Biochemist: The target is a FaeA/PapI family transcriptional regulator from Streptomyces.

Target sequence: MSDRAFRLYCYLLHYSRGWVTVQEAADACSLTNHQAREPLSELRKEGIVESRRVYEMGAHGRKTWHTHFRLLPETTNEAAS

Starting minibinder: GLSDKEEFERFLEENDDPFAQLFKREYRRVSGNKRAQKFLIRFFKYLRKNGVKDFDDFLAILEQ

The predicted pose of the binder on its target:
Amino acid sequence: MSDRAFRLYCYLLHYSRGWVTVQEAADACSLTNHQAREPLSELRKEGIVESRRVYEMGAHGRKTWHTHFRLLPETTNEAAS
Amino acid sequence: GLSDKEEFERFLEENDDPFAQLFKREYRRVSGNKRAQKFLIRFFKYLRKNGVKDFDDFLAILEQ
Repeated sequence: MSDRAFRLYCYLLHYSRGWVTVQEAADACSLTNHQAREPLSELRKEGIVESRRVYEMGAHGRKTWHTHFRLLPETTNEAAS
Repeated sequence: GLSDKEEFERFLEENDDPFAQLFKREYRRVSGNKRAQKFLIRFFKYLRKNGVKDFDDFLAILEQ
């Protein structure tokens, strides 16, 4: 596992309260969006985070798809649903 | 010596500070996923190797 993946996990553990964008996570860890994508994919493959695509307003006033990440929900919560 | 998993579980049993509480919650969160459990134990070992002993040390990583 890369140092970048460790740093992103630290960020998710401490700061995130739910879904975050790649840009938000990258900015917090002093990475570009491009640099953050592979470490986030590593975390997803390890079963630590999940991702979703959200159709929302972009910088130019048009809706586009954005990828969000979050820590996987607790197993107990999933079983309770 | 102890395995990495045994050292991690001993750490959880012996400590109740905020750093240990973080790992207790994460260990519970990933309890149904062996891959994620192994990742969590590797993360713990990595932090200890880098001198992270408490929650203040953990927060310092985020400032780098």

Structural biologist: The structures and effects discussed here are a model's predictions, unverified by measurement.

Biochemist: How does G32Q+Q64D change binding?

Structural biologist: Predicted binding stays about the same. In the binder's loops, Gln32 reaches target Asn77 and Asp64 forms a salt bridge with target Arg7. These probably exposed contacts bring no net gain, so the starting design remains the incumbent.

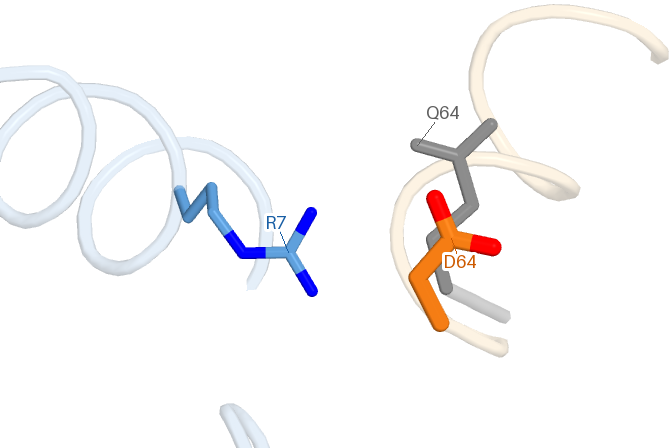
Q64D beside target Arg7, with old side chains gray, new ones orange and target residues blue. Throughout, dashed lines are the polar contacts of just the one model drawn; the discussion ignores those that don't recur across predictions.

Biochemist: What happens to affinity with E26Q+N50L?

Structural biologist: Predicted affinity rises, and both substitutions stay. On binder helix 2, Gln26 keeps glutamate's hydrogen bond to target Tyr9 and its contact with Leu13, adding Leu71. A neutral amide may suit those greasy neighbors better. On helix 3, Leu50 meets target Phe6, where asparagine had no stable partner. Either could be responsible.

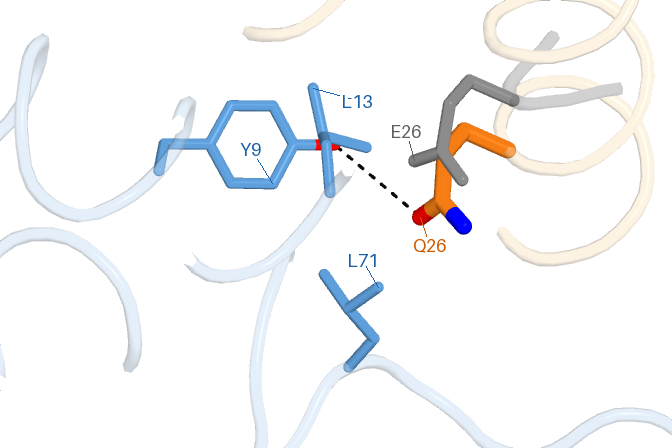
E26Q with target Tyr9, Leu13 and Leu71.

Biochemist: Should Q26L+F55I be avoided?

Structural biologist: Yes, predicted binding drops sharply, and the model finds no reliable docking. Leucine cannot make Gln26's hydrogen bond to target Tyr9, while isoleucine removes the helix 4 ring that lay against target His14. Either loss might matter.

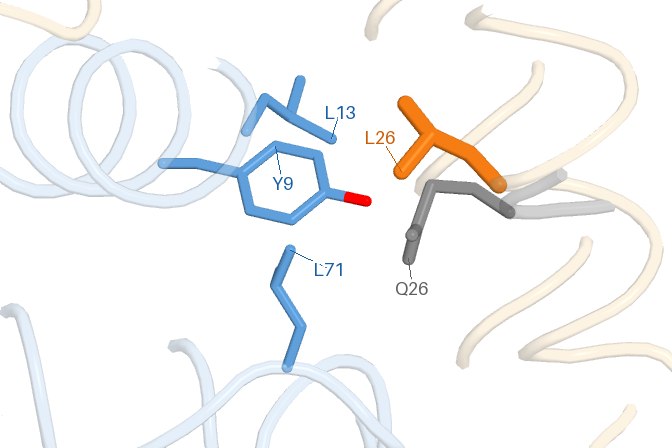
Q26L overlaid on the incumbent's pose, with target Tyr9, Leu13 and Leu71.

Biochemist: What is the expected effect of L22M+Y27L?

Structural biologist: It should enhance binding, and this mutant becomes the incumbent. Both sites are on helix 2. Leu22 only grazed target Leu13, whereas the longer, flexible methionine settles against it. Position 27 has no lasting target contact either way, though its contribution can't be excluded.

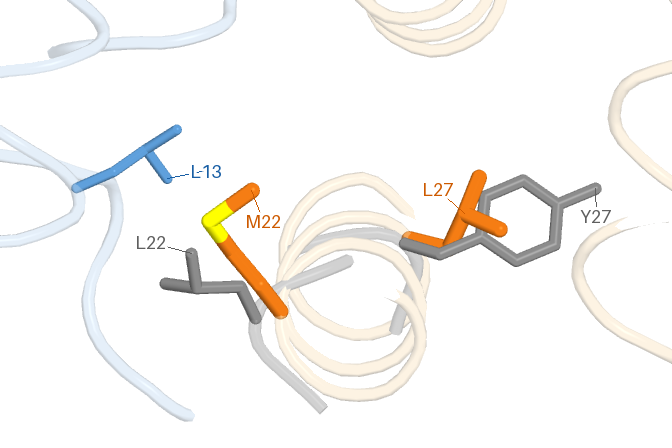
L22M+Y27L with target Leu13.

Biochemist: Is F58W+I61F an upgrade?

Structural biologist: Yes, a predicted upgrade, and both carry forward. On helix 4, Trp58 retains phenylalanine's packing on target Cys10 and Leu13, and adds contact and a hydrogen bond with His14, plausibly through its indole NH. Position 61 shifts from target Phe6 to Arg7. The gain belongs to the pair, and comes despite binder Tyr46 losing a hydrogen bond to target Asp3.

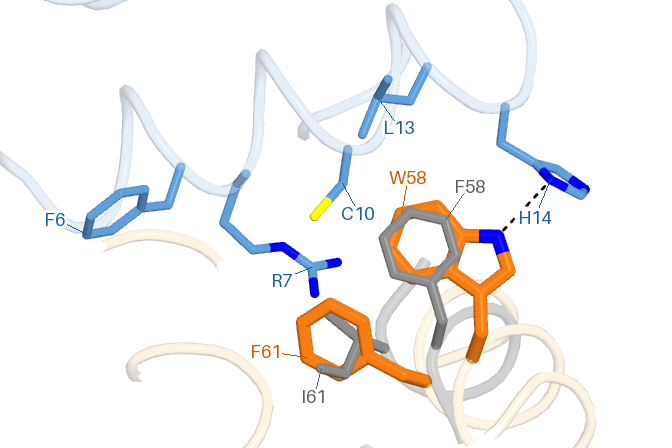
F58W+I61F with target Phe6, Arg7, Cys10, Leu13 and His14.

Biochemist: What does Q26T+F43W do to binding?

Structural biologist: It severely erodes predicted binding, leaving no trustworthy pose. Phe43, on binder helix 3, nestles among target Phe6, Tyr9, Cys10 and Leu13, where tryptophan may be too bulky. Threonine may also be too short to replace Gln26's bond to target Tyr9.

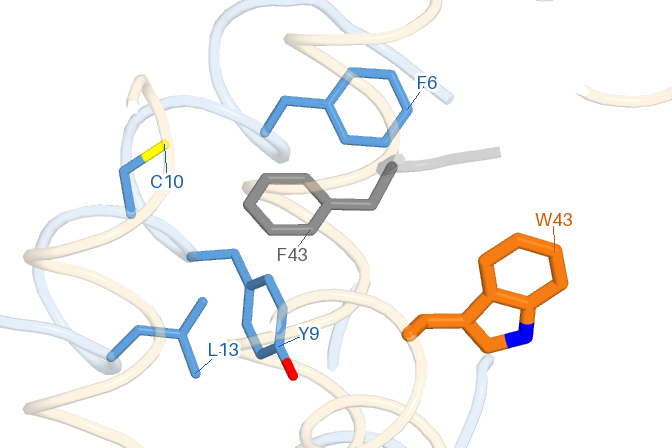
F43W overlaid on the incumbent's pose, with target Phe6, Tyr9, Cys10 and Leu13.

Biochemist: How does affinity respond to L47F+F55Q?

Structural biologist: Predicted affinity falls steeply. Phe47, on helix 3, presses on target Cys10, which leucine only brushed. But Gln55 gives up phenylalanine's light touch on target His14, and binder Trp58 loses its hydrogen bond there. The rings around that histidine may have been disturbed.

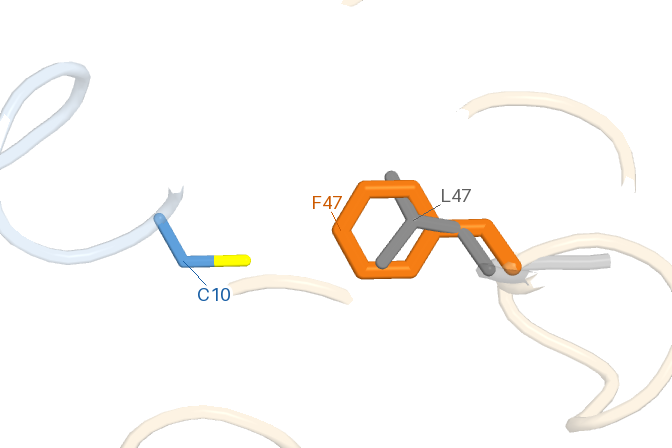
L47F with target Cys10.

Biochemist: Should I steer clear of Q26L+F43W?

Structural biologist: Yes, modelled binding collapses, with no dependable placement. This again removes the bond to target Tyr9 while enlarging the ring beside it. Each substitution has appeared with another partner, but never alone, so the blame stays unresolved.

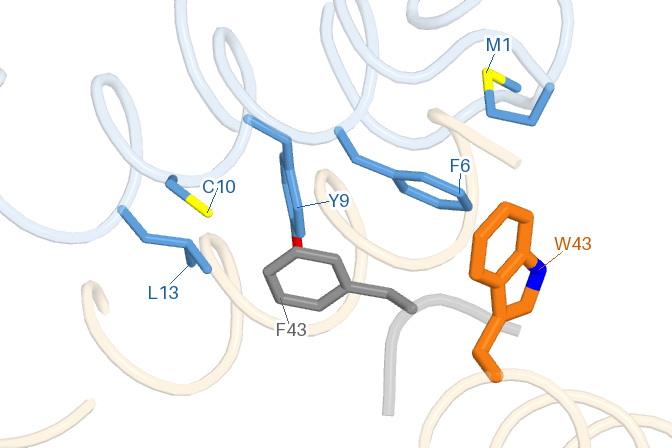
F43W overlaid on the incumbent's pose, with target Met1, Phe6, Tyr9, Cys10 and Leu13.

Biochemist: What should I expect from F61E+E63Y?

Structural biologist: Much weaker predicted binding. Glu63 hardly touched target Tyr15; tyrosine there packs broadly, including on target Tyr11 and Tyr15, and hydrogen-bonds to the target backbone. However, Glu61 loses the ring's contact with target Arg7, and binder Trp58 loses target Leu13 and its bond to His14. Helix 4 seems to shift, trading valuable contacts for poorer ones.

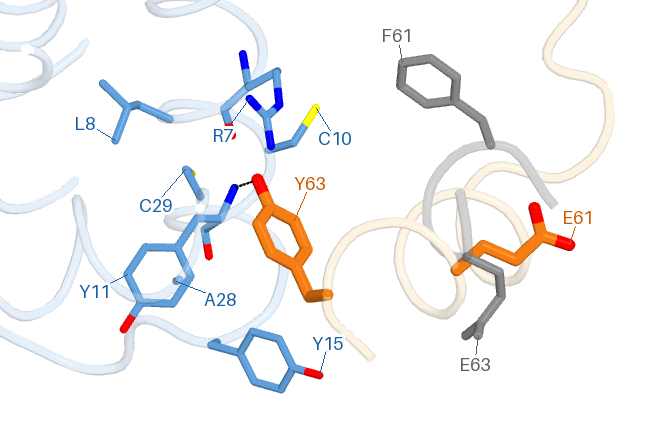
F61E+E63Y, the old binder overlaid on the new pose, with target Arg7, Cys10, Tyr11, Tyr15 and neighbors.

Biochemist: Is Q26I+R29K an improvement?

Structural biologist: No, a major predicted downgrade, without a convincing pose. Isoleucine cannot hydrogen-bond to target Tyr9. Arg29, also on helix 2, lies along the target's Leu72, Pro73 and Glu74 loop; lysine keeps the charge but lacks the flat guanidinium that may fit there.

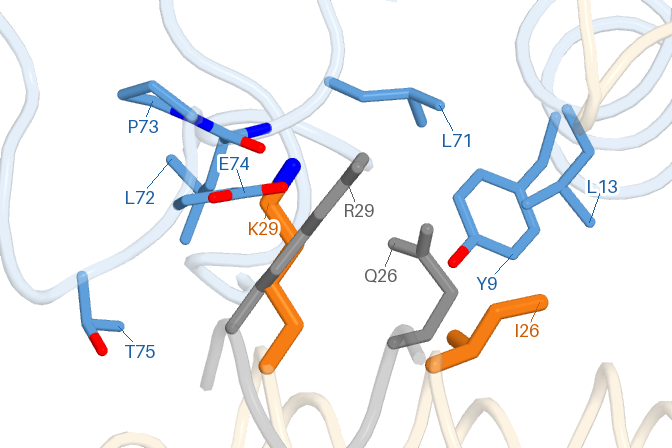
Q26I+R29K overlaid on the incumbent's pose, with target Tyr9, Leu13 and Leu71 through Thr75.

Biochemist: How does F39W+R42F affect binding?

Structural biologist: It badly erodes predicted binding, and the docking becomes uncertain. Phe39, on helix 3, sits among target Met1, Phe6, Tyr9, Leu43, Glu46 and Ile48, a pocket tryptophan may overfill. Replacing Arg42 also removes a salt bridge to target Glu46.

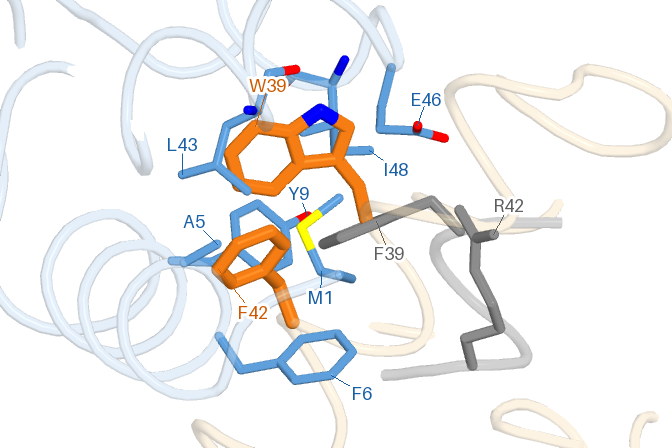
F39W+R42F overlaid on the incumbent's pose, with target Phe6, Tyr9, Leu43, Glu46, Ile48 and neighbors.

Biochemist: What happens to affinity with F39M+L59F?

Structural biologist: Predicted affinity plunges, and no credible pose emerges. Methionine may fill Phe39's pocket less well than a rigid ring. Leu59, on helix 4, only skimmed target His14, but phenylalanine there might crowd it.

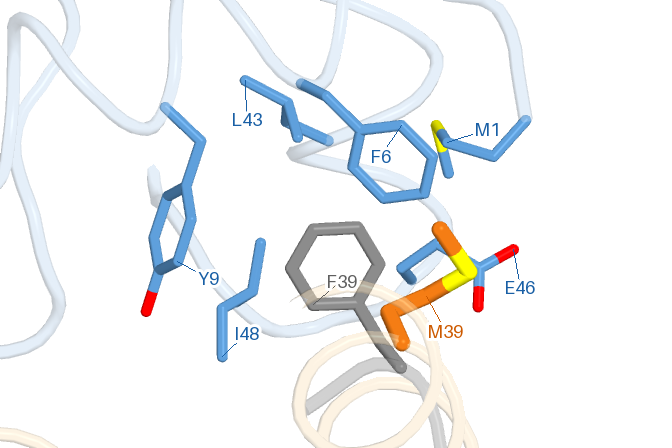
F39M overlaid on the incumbent's pose, with target Met1, Phe6, Tyr9, Leu43, Glu46 and Ile48.

Biochemist: Is R35H+Q64Y one to avoid?

Structural biologist: Yes, predicted binding drops. Arg35, on helix 3, forms a salt bridge with target Glu46, which the shorter, mostly neutral histidine scarcely reaches. That is the likelier cause, since neither terminal residue engages the target steadily.

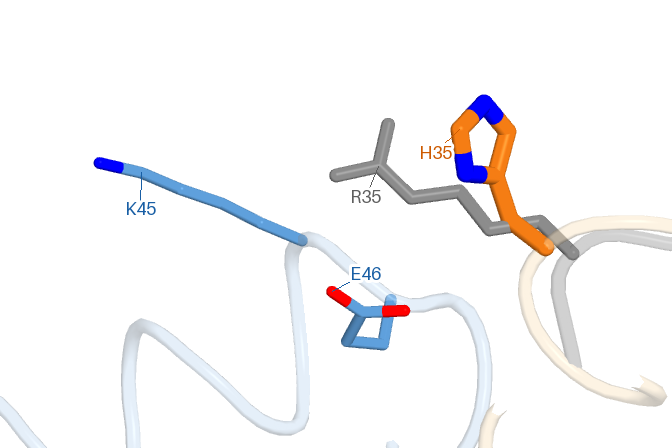
R35H with target Lys45 and Glu46.

Biochemist: What effect is expected from R35D+F43L?

Structural biologist: It should greatly diminish binding; the model cannot place this mutant reliably. Aspartate puts negative charge where arginine paired with target Glu46, and leucine may underfill Phe43's site beside target Phe6 and Tyr9.

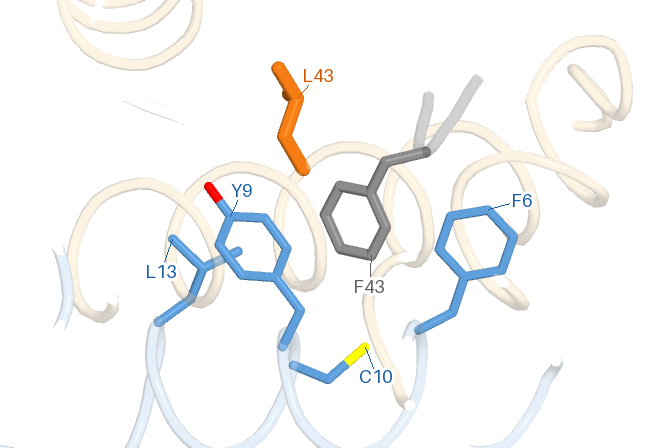
F43L overlaid on the incumbent's pose, with target Phe6, Tyr9, Cys10 and Leu13.

Biochemist: Is W58F+F61L an upgrade?

Structural biologist: No, a predicted downgrade. Phe58 still touches target Cys10 and Leu13 but loses His14, while Leu61 swaps target Arg7 for Phe6. Binder Tyr46 regains its bond to target Asp3, apparently without compensating. This supports the larger aromatics, again as a pair.

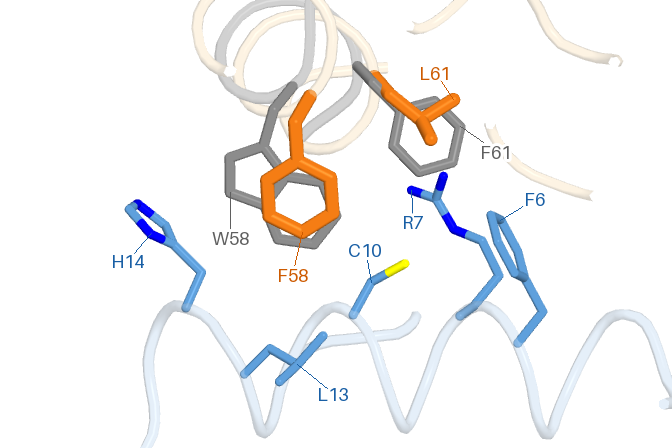
W58F+F61L with target Phe6, Arg7, Cys10, Leu13 and His14.

Biochemist: How does L47F+Q64S change binding?

Structural biologist: It erodes predicted binding. Phe47 gains packing on target Phe6 and Cys10, and the previously idle position 64 makes a backbone hydrogen bond to target Arg7. Yet binder Trp58 loses its bond to target His14. Both L47F mutants share that loss, suggesting the added bulk displaces the tryptophan.

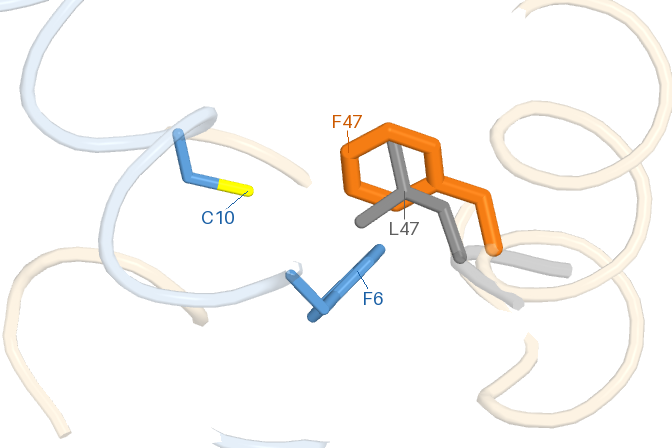
L47F with target Phe6 and Cys10.

Biochemist: And affinity with R42N+F43H?

Structural biologist: Predicted affinity falls drastically, with no well-defined docking. Asparagine cannot sustain Arg42's salt bridge to target Glu46, and histidine brings a smaller, polar ring into Phe43's largely hydrophobic site. Both could contribute.

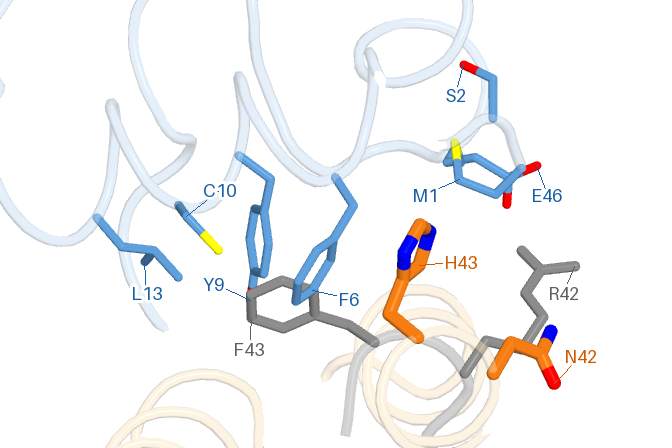
R42N+F43H overlaid on the incumbent's pose, with target Phe6, Tyr9, Cys10, Leu13, Glu46 and neighbors.

Biochemist: Which design comes out best?

Structural biologist: The one carrying E26Q+N50L, L22M+Y27L and F58W+I61F. Its interface is confidently modelled, and its predicted binding is far better than at the start.

Final sequence: GLSDKEEFERFLEENDDPFAQMFKRQLRRVSGNKRAQKFLIRFFKYLRKLGVKDFDDWLAFLEQ

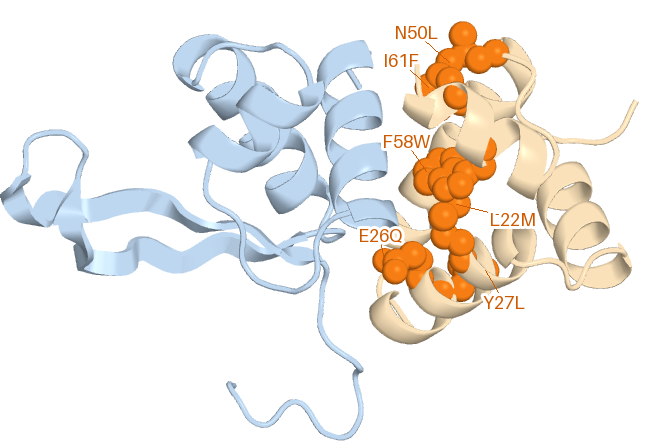
The final complex, target pale blue and binder pale orange, with side chains that differ from the start as orange spheres.

Biochemist: What does this target want from a binder?

Structural biologist: The predictions favor well-fitted hydrophobic side chains along the target helix bearing Phe6, Tyr9, Cys10 and Leu13, bordered by polar partners. Binder Phe39 and Phe43 form the center. Gln26 supplies a neutral hydrogen bond to target Tyr9, and Met22 covers target Leu13. Binder Trp58 bonds to target His14, with Phe61 against target Arg7. Binder Arg35 and Arg42 pair with target Glu46, while Arg29 rests on the target loop around Pro73.

They disfavor resizing the central phenylalanines, short or nonpolar residues at 26, losing those arginines, replacing Phe55 and adding bulk at 47. Extra contacts at the binder's tail bring no evident benefit. Because substitutions always come in pairs, each single-position preference remains an inference.